The target is a HEAT repeat domain-containing protein from Bacillota, or possibly one domain of it: MELIQEYLSLVTDVVFPKEFSEKAYFADFSKEHNRKVTRMRKIAAEIEQKYPELKSEFCKMLSHENAGVRIWVAHHVLEVMNCDKSYRKAALKEIRNQARTDKTANGFGEKVWLKEWYKSHPKDRWI

The starting binder was a nanobody, numbered here sequentially along its chain: DVQLQASGGGSVQAGGSLRLSCVASQNGYTLLFSGWYRQVPGSQRERVALIYDDVTDYAGSVEGRFTISRDNAKNSIYLQMNNLKPEDSAVYYCRAYKSGGYWGQGTQVTVSS

Folding the sequences together gives this model.
């Protein structure tokens, strides 16, 4: 359970970043962002490889109230983990929804991700 | 994991040129949708240039002076900055829009009068 709580804390920080105000602090922003994102991906991989009993609890975060949390979880479910088909379907649905509805550069990034994902996972178009 | 290594910053007099580079540690489509941002102290991070496939987009303040490009074989993007002005002084960051986004570390550009 500690891994899932750590993941949730990290993703919350990534979605709602704290303010930055100084030159040294600006230099640290990308380092801290990437550290958190890297650790989140490692947590998903560790759950897949070492703690498979935690996989269903991890995948339940696909139903989180915050869309920023859901999109990060969806990517890790598909890219890093071998989850049941129902969770894979839910993750793809979340990415498709945000690709359609998020009109920012982030939403466009989800469209790009889907295009590339279907090239290497063509059967995922139908689920 | 995706790692972005930005380089090419430095000091230059107004009217000079610099070329920034950003290389991704993962091959494939990591930089297919990517770009450059910049930030001066006390200001919000500002979009400078984006590239998606062969389509580019620039902030008005740099259009005609800066050129973004991508080299898929080197898994890199570049920012050619010509006719630099003191207001271009900033920390420049590359970003990849893969899997929720990744940022490179900043590279300082300083343009003196």

The site was almost entirely helical. The nanobody's CDR1 and CDR2 met target residues Ala105 to Glu116, including the nonpolar side chains of Phe108 and Val112. CDR3 reached His33, Val37, Glu79, Ala105 and Asn106, while the framework lay against the target from Phe26 to Asn34. All structures and outcomes here were computed, and none was measured in a laboratory. Each variant was made from the best design so far, called the reference, and compared with it.

Leu32Lys/Tyr52Ile/Arg95Glu made predicted binding far weaker. In the starting nanobody, Leu32 and Tyr52 both covered target Val112, Tyr52 also touched Phe108, and Arg95 hydrogen-bonded to target Asn106. The variant could not be placed reliably on the target, so the loss could not be traced to any one substitution.

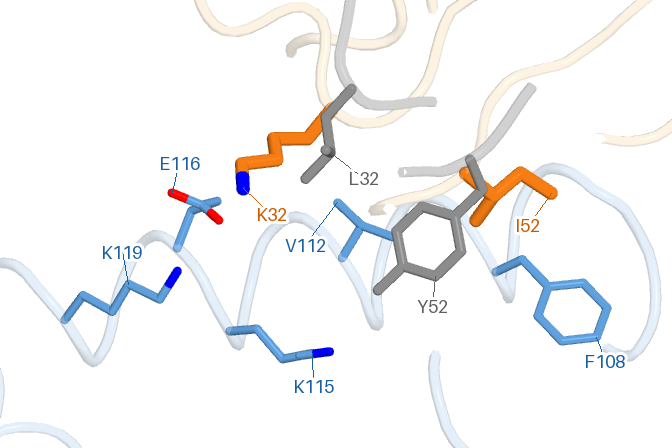
Tyr52Ile and Leu32Lys near target Phe108, Val112 and Glu116, with old side chains gray, new ones orange and target residues blue. Here and below, any dashes link polar atoms that lie close in one sampled model; the text follows the consensus of the predictions, so the two can differ.

Gly28Ile/Tyr29Asp/Tyr97Phe left predicted binding about the same. Binder position 28 made no lasting contact either way, and Asp29 gave up the tyrosine's contact with target Glu116. Phe97 only grazed Asn106, whereas Tyr97 had rested on Ala105. Binder Ser99 gained a hydrogen bond to Arg41, which may have offset these losses.

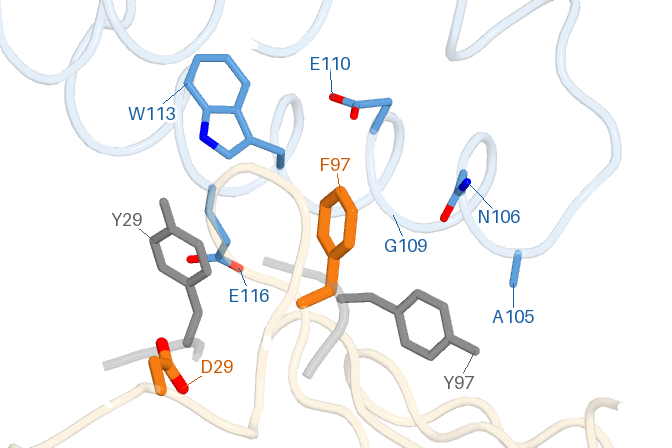
Tyr97Phe and Tyr29Asp beside target Ala105, Asn106 and Glu116.

Tyr29Leu/Tyr97His/Ser99Met was predicted to be tolerated, with no clear gain. Leu29 and His97 had no stable partners, and binder Arg95 lost its bond to Asn106. Met99 traded the serine's hydrogen bond to target Glu79 for packing against His75, His76 and Glu79. Neither of the two replaced tyrosines seemed essential.

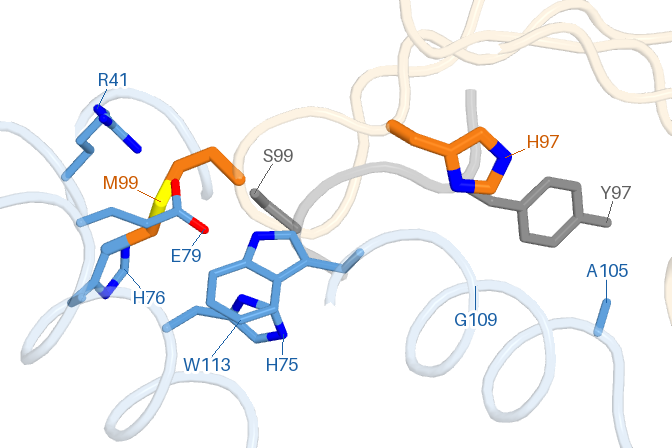
Ser99Met and Tyr97His with target His75, His76, Glu79 and Ala105.

Phe33Leu/Ser99Asp/Gly101Ser was expected neither to help nor to hurt. The smaller Leu33 kept target Phe108, Gly109 and Val112 but lost Ala105. Asp99 formed a salt bridge with Arg41 while sitting near the like-charged Glu79, effects that may have cancelled. Ser101 lacked the glycine's backbone hydrogen bond to His33 and only brushed the target.

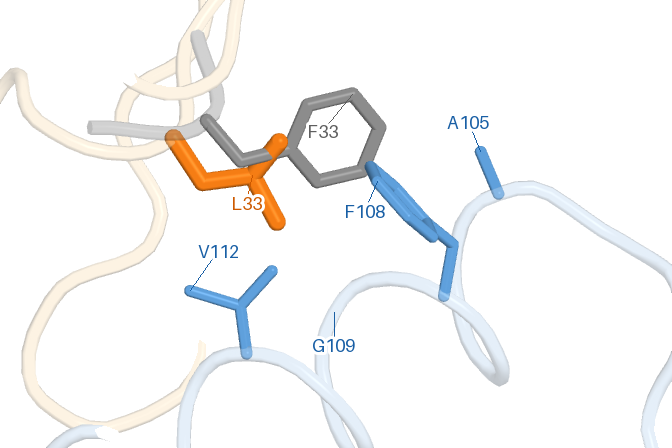
Phe33Leu next to target Ala105, Phe108, Gly109 and Val112.

With Tyr52Lys alone, predicted binding was weaker. The CDR2 tyrosine had lain against target Phe108 and Val112, and no dependable binding arrangement emerged for the lysine variant. A flexible, charged side chain is probably a poor replacement for a ring covering nonpolar surface.

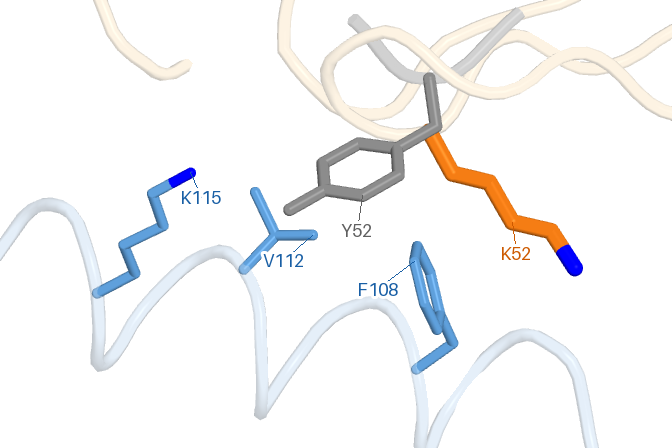
Tyr52Lys near target Phe108, Val112 and Lys115.

Arg95Lys made no appreciable difference to predicted binding. Like arginine, lysine is a long, positively charged hydrogen-bond donor, and it preserved the bond from CDR3 to target Asn106.

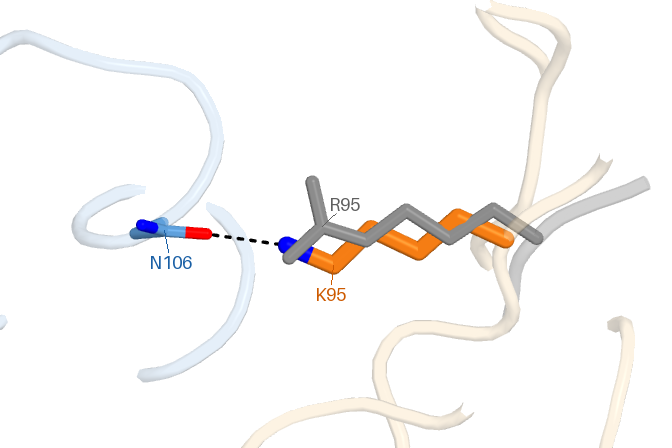
Arg95Lys beside target Asn106.

Tyr29Phe/Phe33Leu/Tyr102Trp was predicted to improve binding. Phe29 lost the contact with target Glu116, and Leu33 again kept Phe108, Gly109 and Val112. In CDR3, Tyr102 had touched only Val37, but the larger tryptophan spanned Asn34, Val37 and Arg41. Binder Asp1 also gained a hydrogen bond to Thr38. The broader coverage by Trp102 was a plausible cause, though this variant could not separate the three substitutions. All three were carried forward in the new reference.

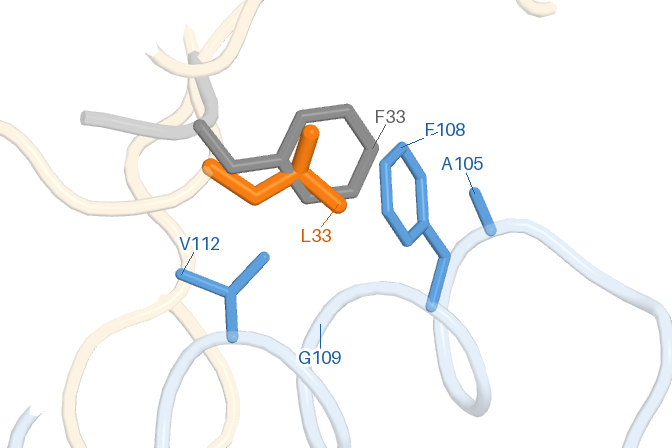
Phe33Leu against target Ala105, Phe108, Gly109 and Val112.

Leu32Arg was expected to hurt. Arg32 kept the leucine's contact with target Glu116 and added a salt bridge to it, but also came close to the positive Lys119. Repulsion there may have outweighed the new pairing, a reminder to check the neighbours of any salt bridge.

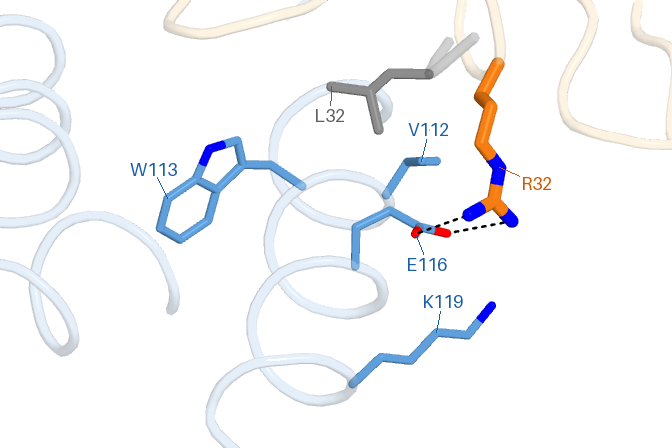
Leu32Arg near target Val112, Glu116 and Lys119.

Leu33Tyr/Arg95Leu/Tyr97Asp was predicted to be severely damaging. Tyr33 hydrogen-bonded to the backbone of target Ala105 but lost Phe108. Leu95 and Asp97 made no lasting contacts, giving up Asn106 and Ala105 respectively. Binder Trp102 also lost Arg41, and Trp103 lost target Phe29, suggesting a disturbance beyond the substituted positions.

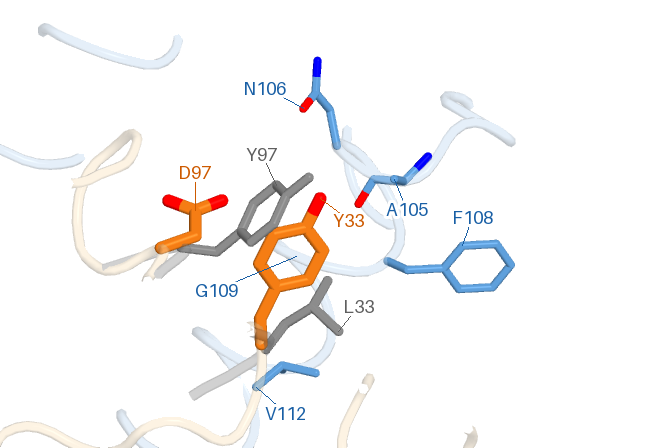
Leu33Tyr and Tyr97Asp with target Ala105, Asn106, Phe108 and Val112.

Predicted binding was much weaker with Ser99Arg. In the reference, the small serine hydrogen-bonded to both target Arg41 and Glu79. Arg99 lost these bonds and lay against Arg41, positive charge beside positive charge. Nearby, binder Gly101 lost its bond to His33 and Trp102 its contact with Arg41. Since methionine and aspartate had been accommodated in earlier combinations, charge was a likelier culprit than size alone.

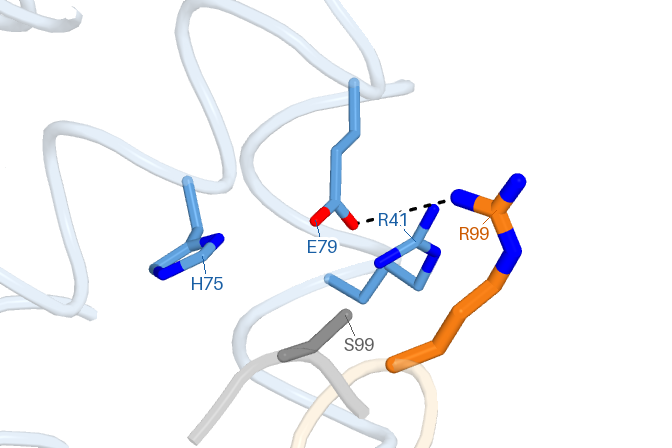
Ser99Arg with target Arg41, His75 and Glu79.

Leu33Phe/Tyr52Lys/Trp102Tyr was predicted to impair binding greatly. It restored two starting residues and replaced the tyrosine that touched target Val112. No reliable complex was obtained, so the new contacts were unknown, although Tyr52Lys had already been unfavorable by itself.

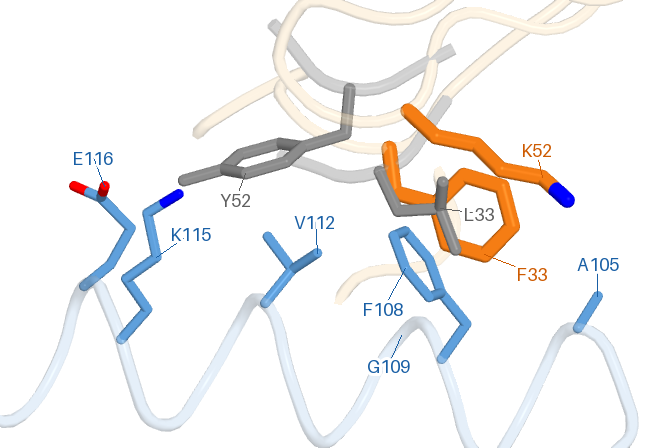
Leu33Phe and Tyr52Lys near target Phe108, Gly109, Val112 and Glu116.

Arg95Tyr/Tyr97Gln/Gly101Phe was expected to hurt considerably. Phe101 kept the backbone bond to target His33 and reached Trp72, while Gln97 touched Gly109 instead of Ala105. Tyr95 lost the bond to Asn106, and binder Trp103 lost target Phe29. Every variant lacking a positive residue at 95 had now fared badly, but each carried other substitutions too.

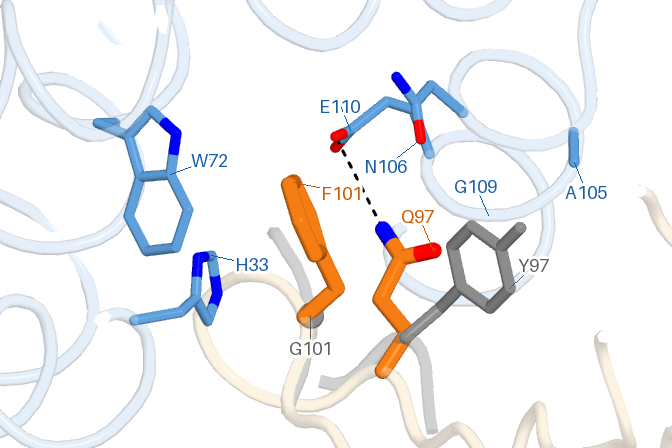
Gly101Phe and Tyr97Gln with target His33, Trp72, Ala105 and Gly109.

Gly100Pro made predicted binding stronger. The CDR3 glycine had only skimmed target Trp72, whereas the proline ring nestled against Ile71, Trp72 and His75. Proline probably filled unused space and may also have stiffened the loop. Although binder Asp1 lost its contact with Thr38 and Leu33 lost Val112, this variant became the reference.

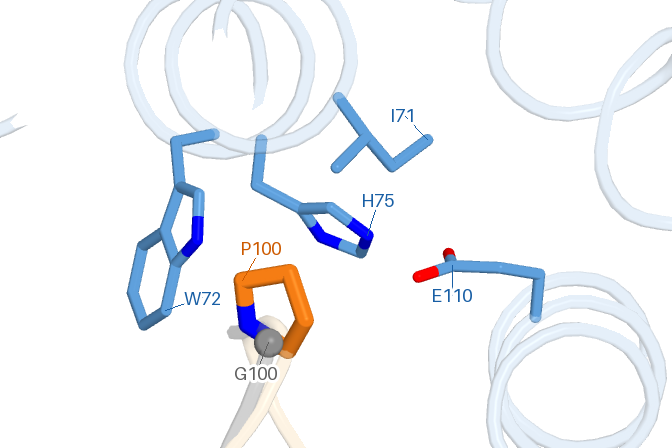
Gly100Pro beside target Ile71, Trp72 and His75.

Leu32Arg/Val55Ile/Trp102Tyr was predicted to be highly damaging. In the reference, Leu32 touched target Val112 and Glu116, Trp102 spanned Asn34, Val37 and Arg41, and Val55 in CDR2 had no regular partner. The variant's position on the target was too uncertain to apportion the loss.

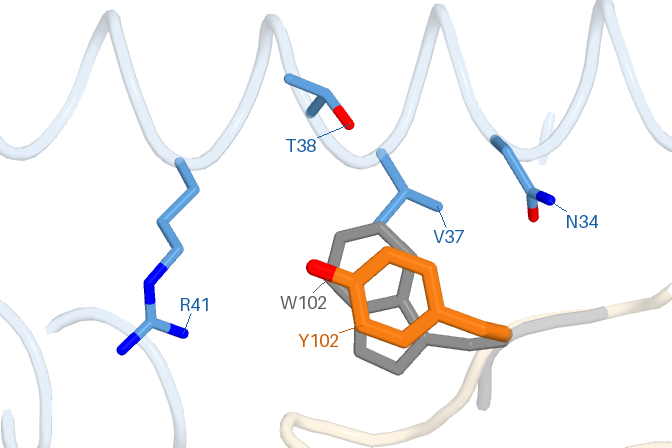
Trp102Tyr near target Asn34, Val37, Thr38 and Arg41.

Leu32Arg by itself made predicted binding far weaker in this reference. The salt bridge to target Glu116 formed again, still close to Lys119, while the leucine's packing against Val112 and Glu116 disappeared. Binder Tyr97 also lost contact with Asn106. The charge pair apparently could not make up for lost nonpolar contact and nearby repulsion.

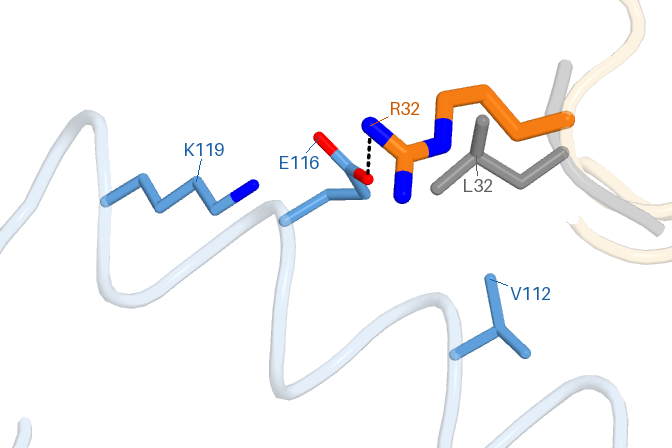
Leu32Arg with target Val112, Glu116 and Lys119.

Leu33Phe/Ser34Met/Tyr52Lys was expected to hurt badly. Phe33 added target Gly109 and Val112 to its contact with Phe108, and binder position 34 stayed out of contact. Lys52 touched Val112 and formed a salt bridge with Glu116, but no longer reached Phe108, and binder Leu32 lost Val112. The gains evidently did not compensate, perhaps because the ring at 52 mattered more.

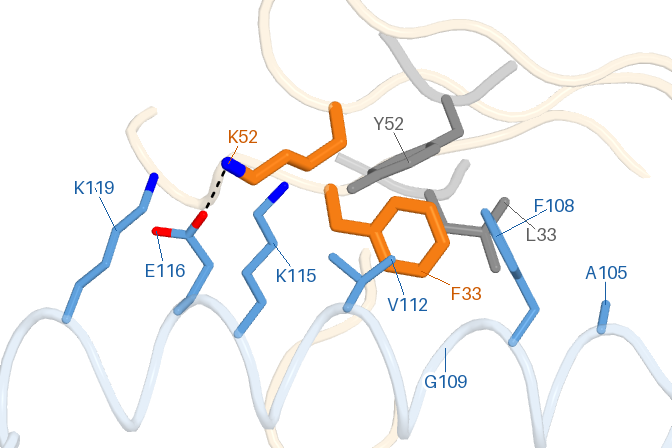
Leu33Phe and Tyr52Lys with target Phe108, Gly109, Val112 and Glu116.

On its own, Tyr52Lys was predicted to impair this reference's binding severely. The tyrosine had covered target Phe108 and Val112, and with lysine the complex again could not be modelled reliably. This substitution could thus have accounted for the losses in the combinations that contained it.

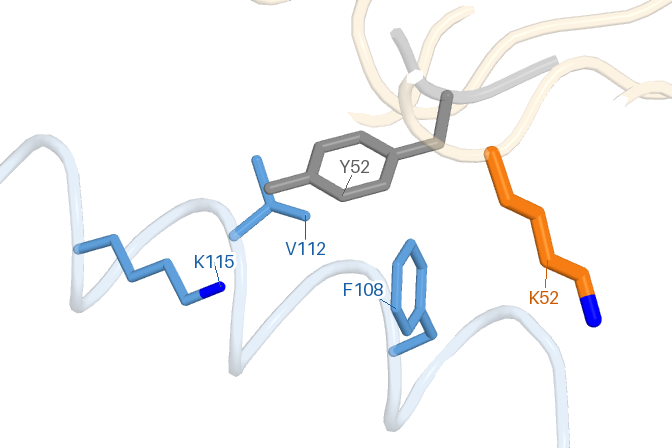
Tyr52Lys beside target Phe108, Val112 and Lys115.

With Trp102Tyr alone, predicted binding was much weaker. Tyrosine kept target Asn34 and Val37 but not Arg41. Elsewhere, binder Pro100 lost Ile71, Tyr93 lost Ser30 and Tyr97 lost Asn106, against a few new contacts from Leu33 and the framework. Isolating this position supported tryptophan's role in the earlier gain, probably through its larger ring reaching Arg41 and steadying CDR3.

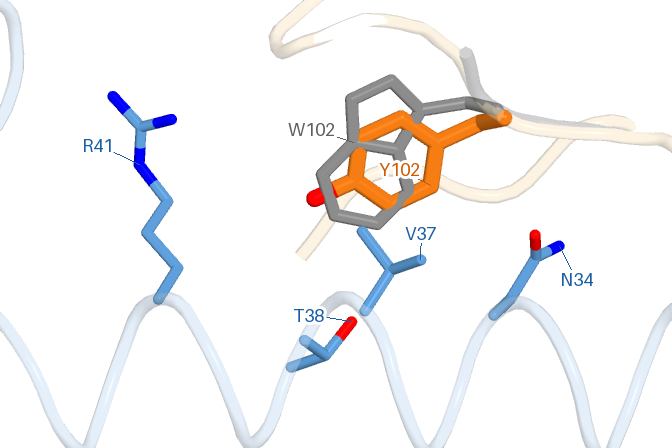
Trp102Tyr with target Asn34, Val37, Thr38 and Arg41.

The best design overall carried Tyr29Phe/Phe33Leu/Gly100Pro/Tyr102Trp. Its predicted binding was far stronger than that of the starting nanobody, though its modelled interface was only moderately certain.

Its sequence was: DVQLQASGGGSVQAGGSLRLSCVASQNGFTLLLSGWYRQVPGSQRERVALIYDDVTDYAGSVEGRFTISRDNAKNSIYLQMNNLKPEDSAVYYCRAYKSPGWWGQGTQVTVSS

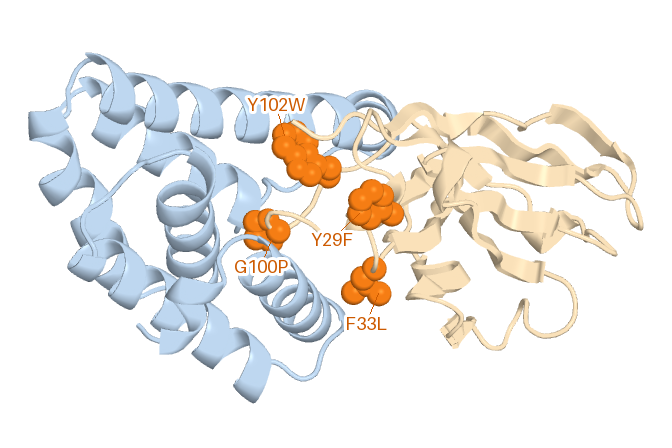
The whole final complex, with the target pale blue, the binder pale orange and the side chains that differ from the start as orange spheres.

Against this target, the predictions favored well-fitted rings and nonpolar side chains over added charges. In CDR3 they favored proline at 100 against target Ile71, Trp72 and His75, and tryptophan at 102 across Asn34, Val37 and Arg41. Over target Phe108, Val112 and Glu116, they favored keeping binder Tyr52 and Leu32, with leucine or phenylalanine at 33. Arginine or lysine suited position 95, facing Asn106, while positions 29 and 97 appeared more forgiving. Binder Arg45, Tyr93 and Trp103 supplied framework contacts along target Phe29 to Asn34, but substitutions there were not tried. The changes predicted to be worth avoiding were a tyrosine in place of Trp102 and a positive charge at 32, 52 or 99, even where it could form a salt bridge with Glu116.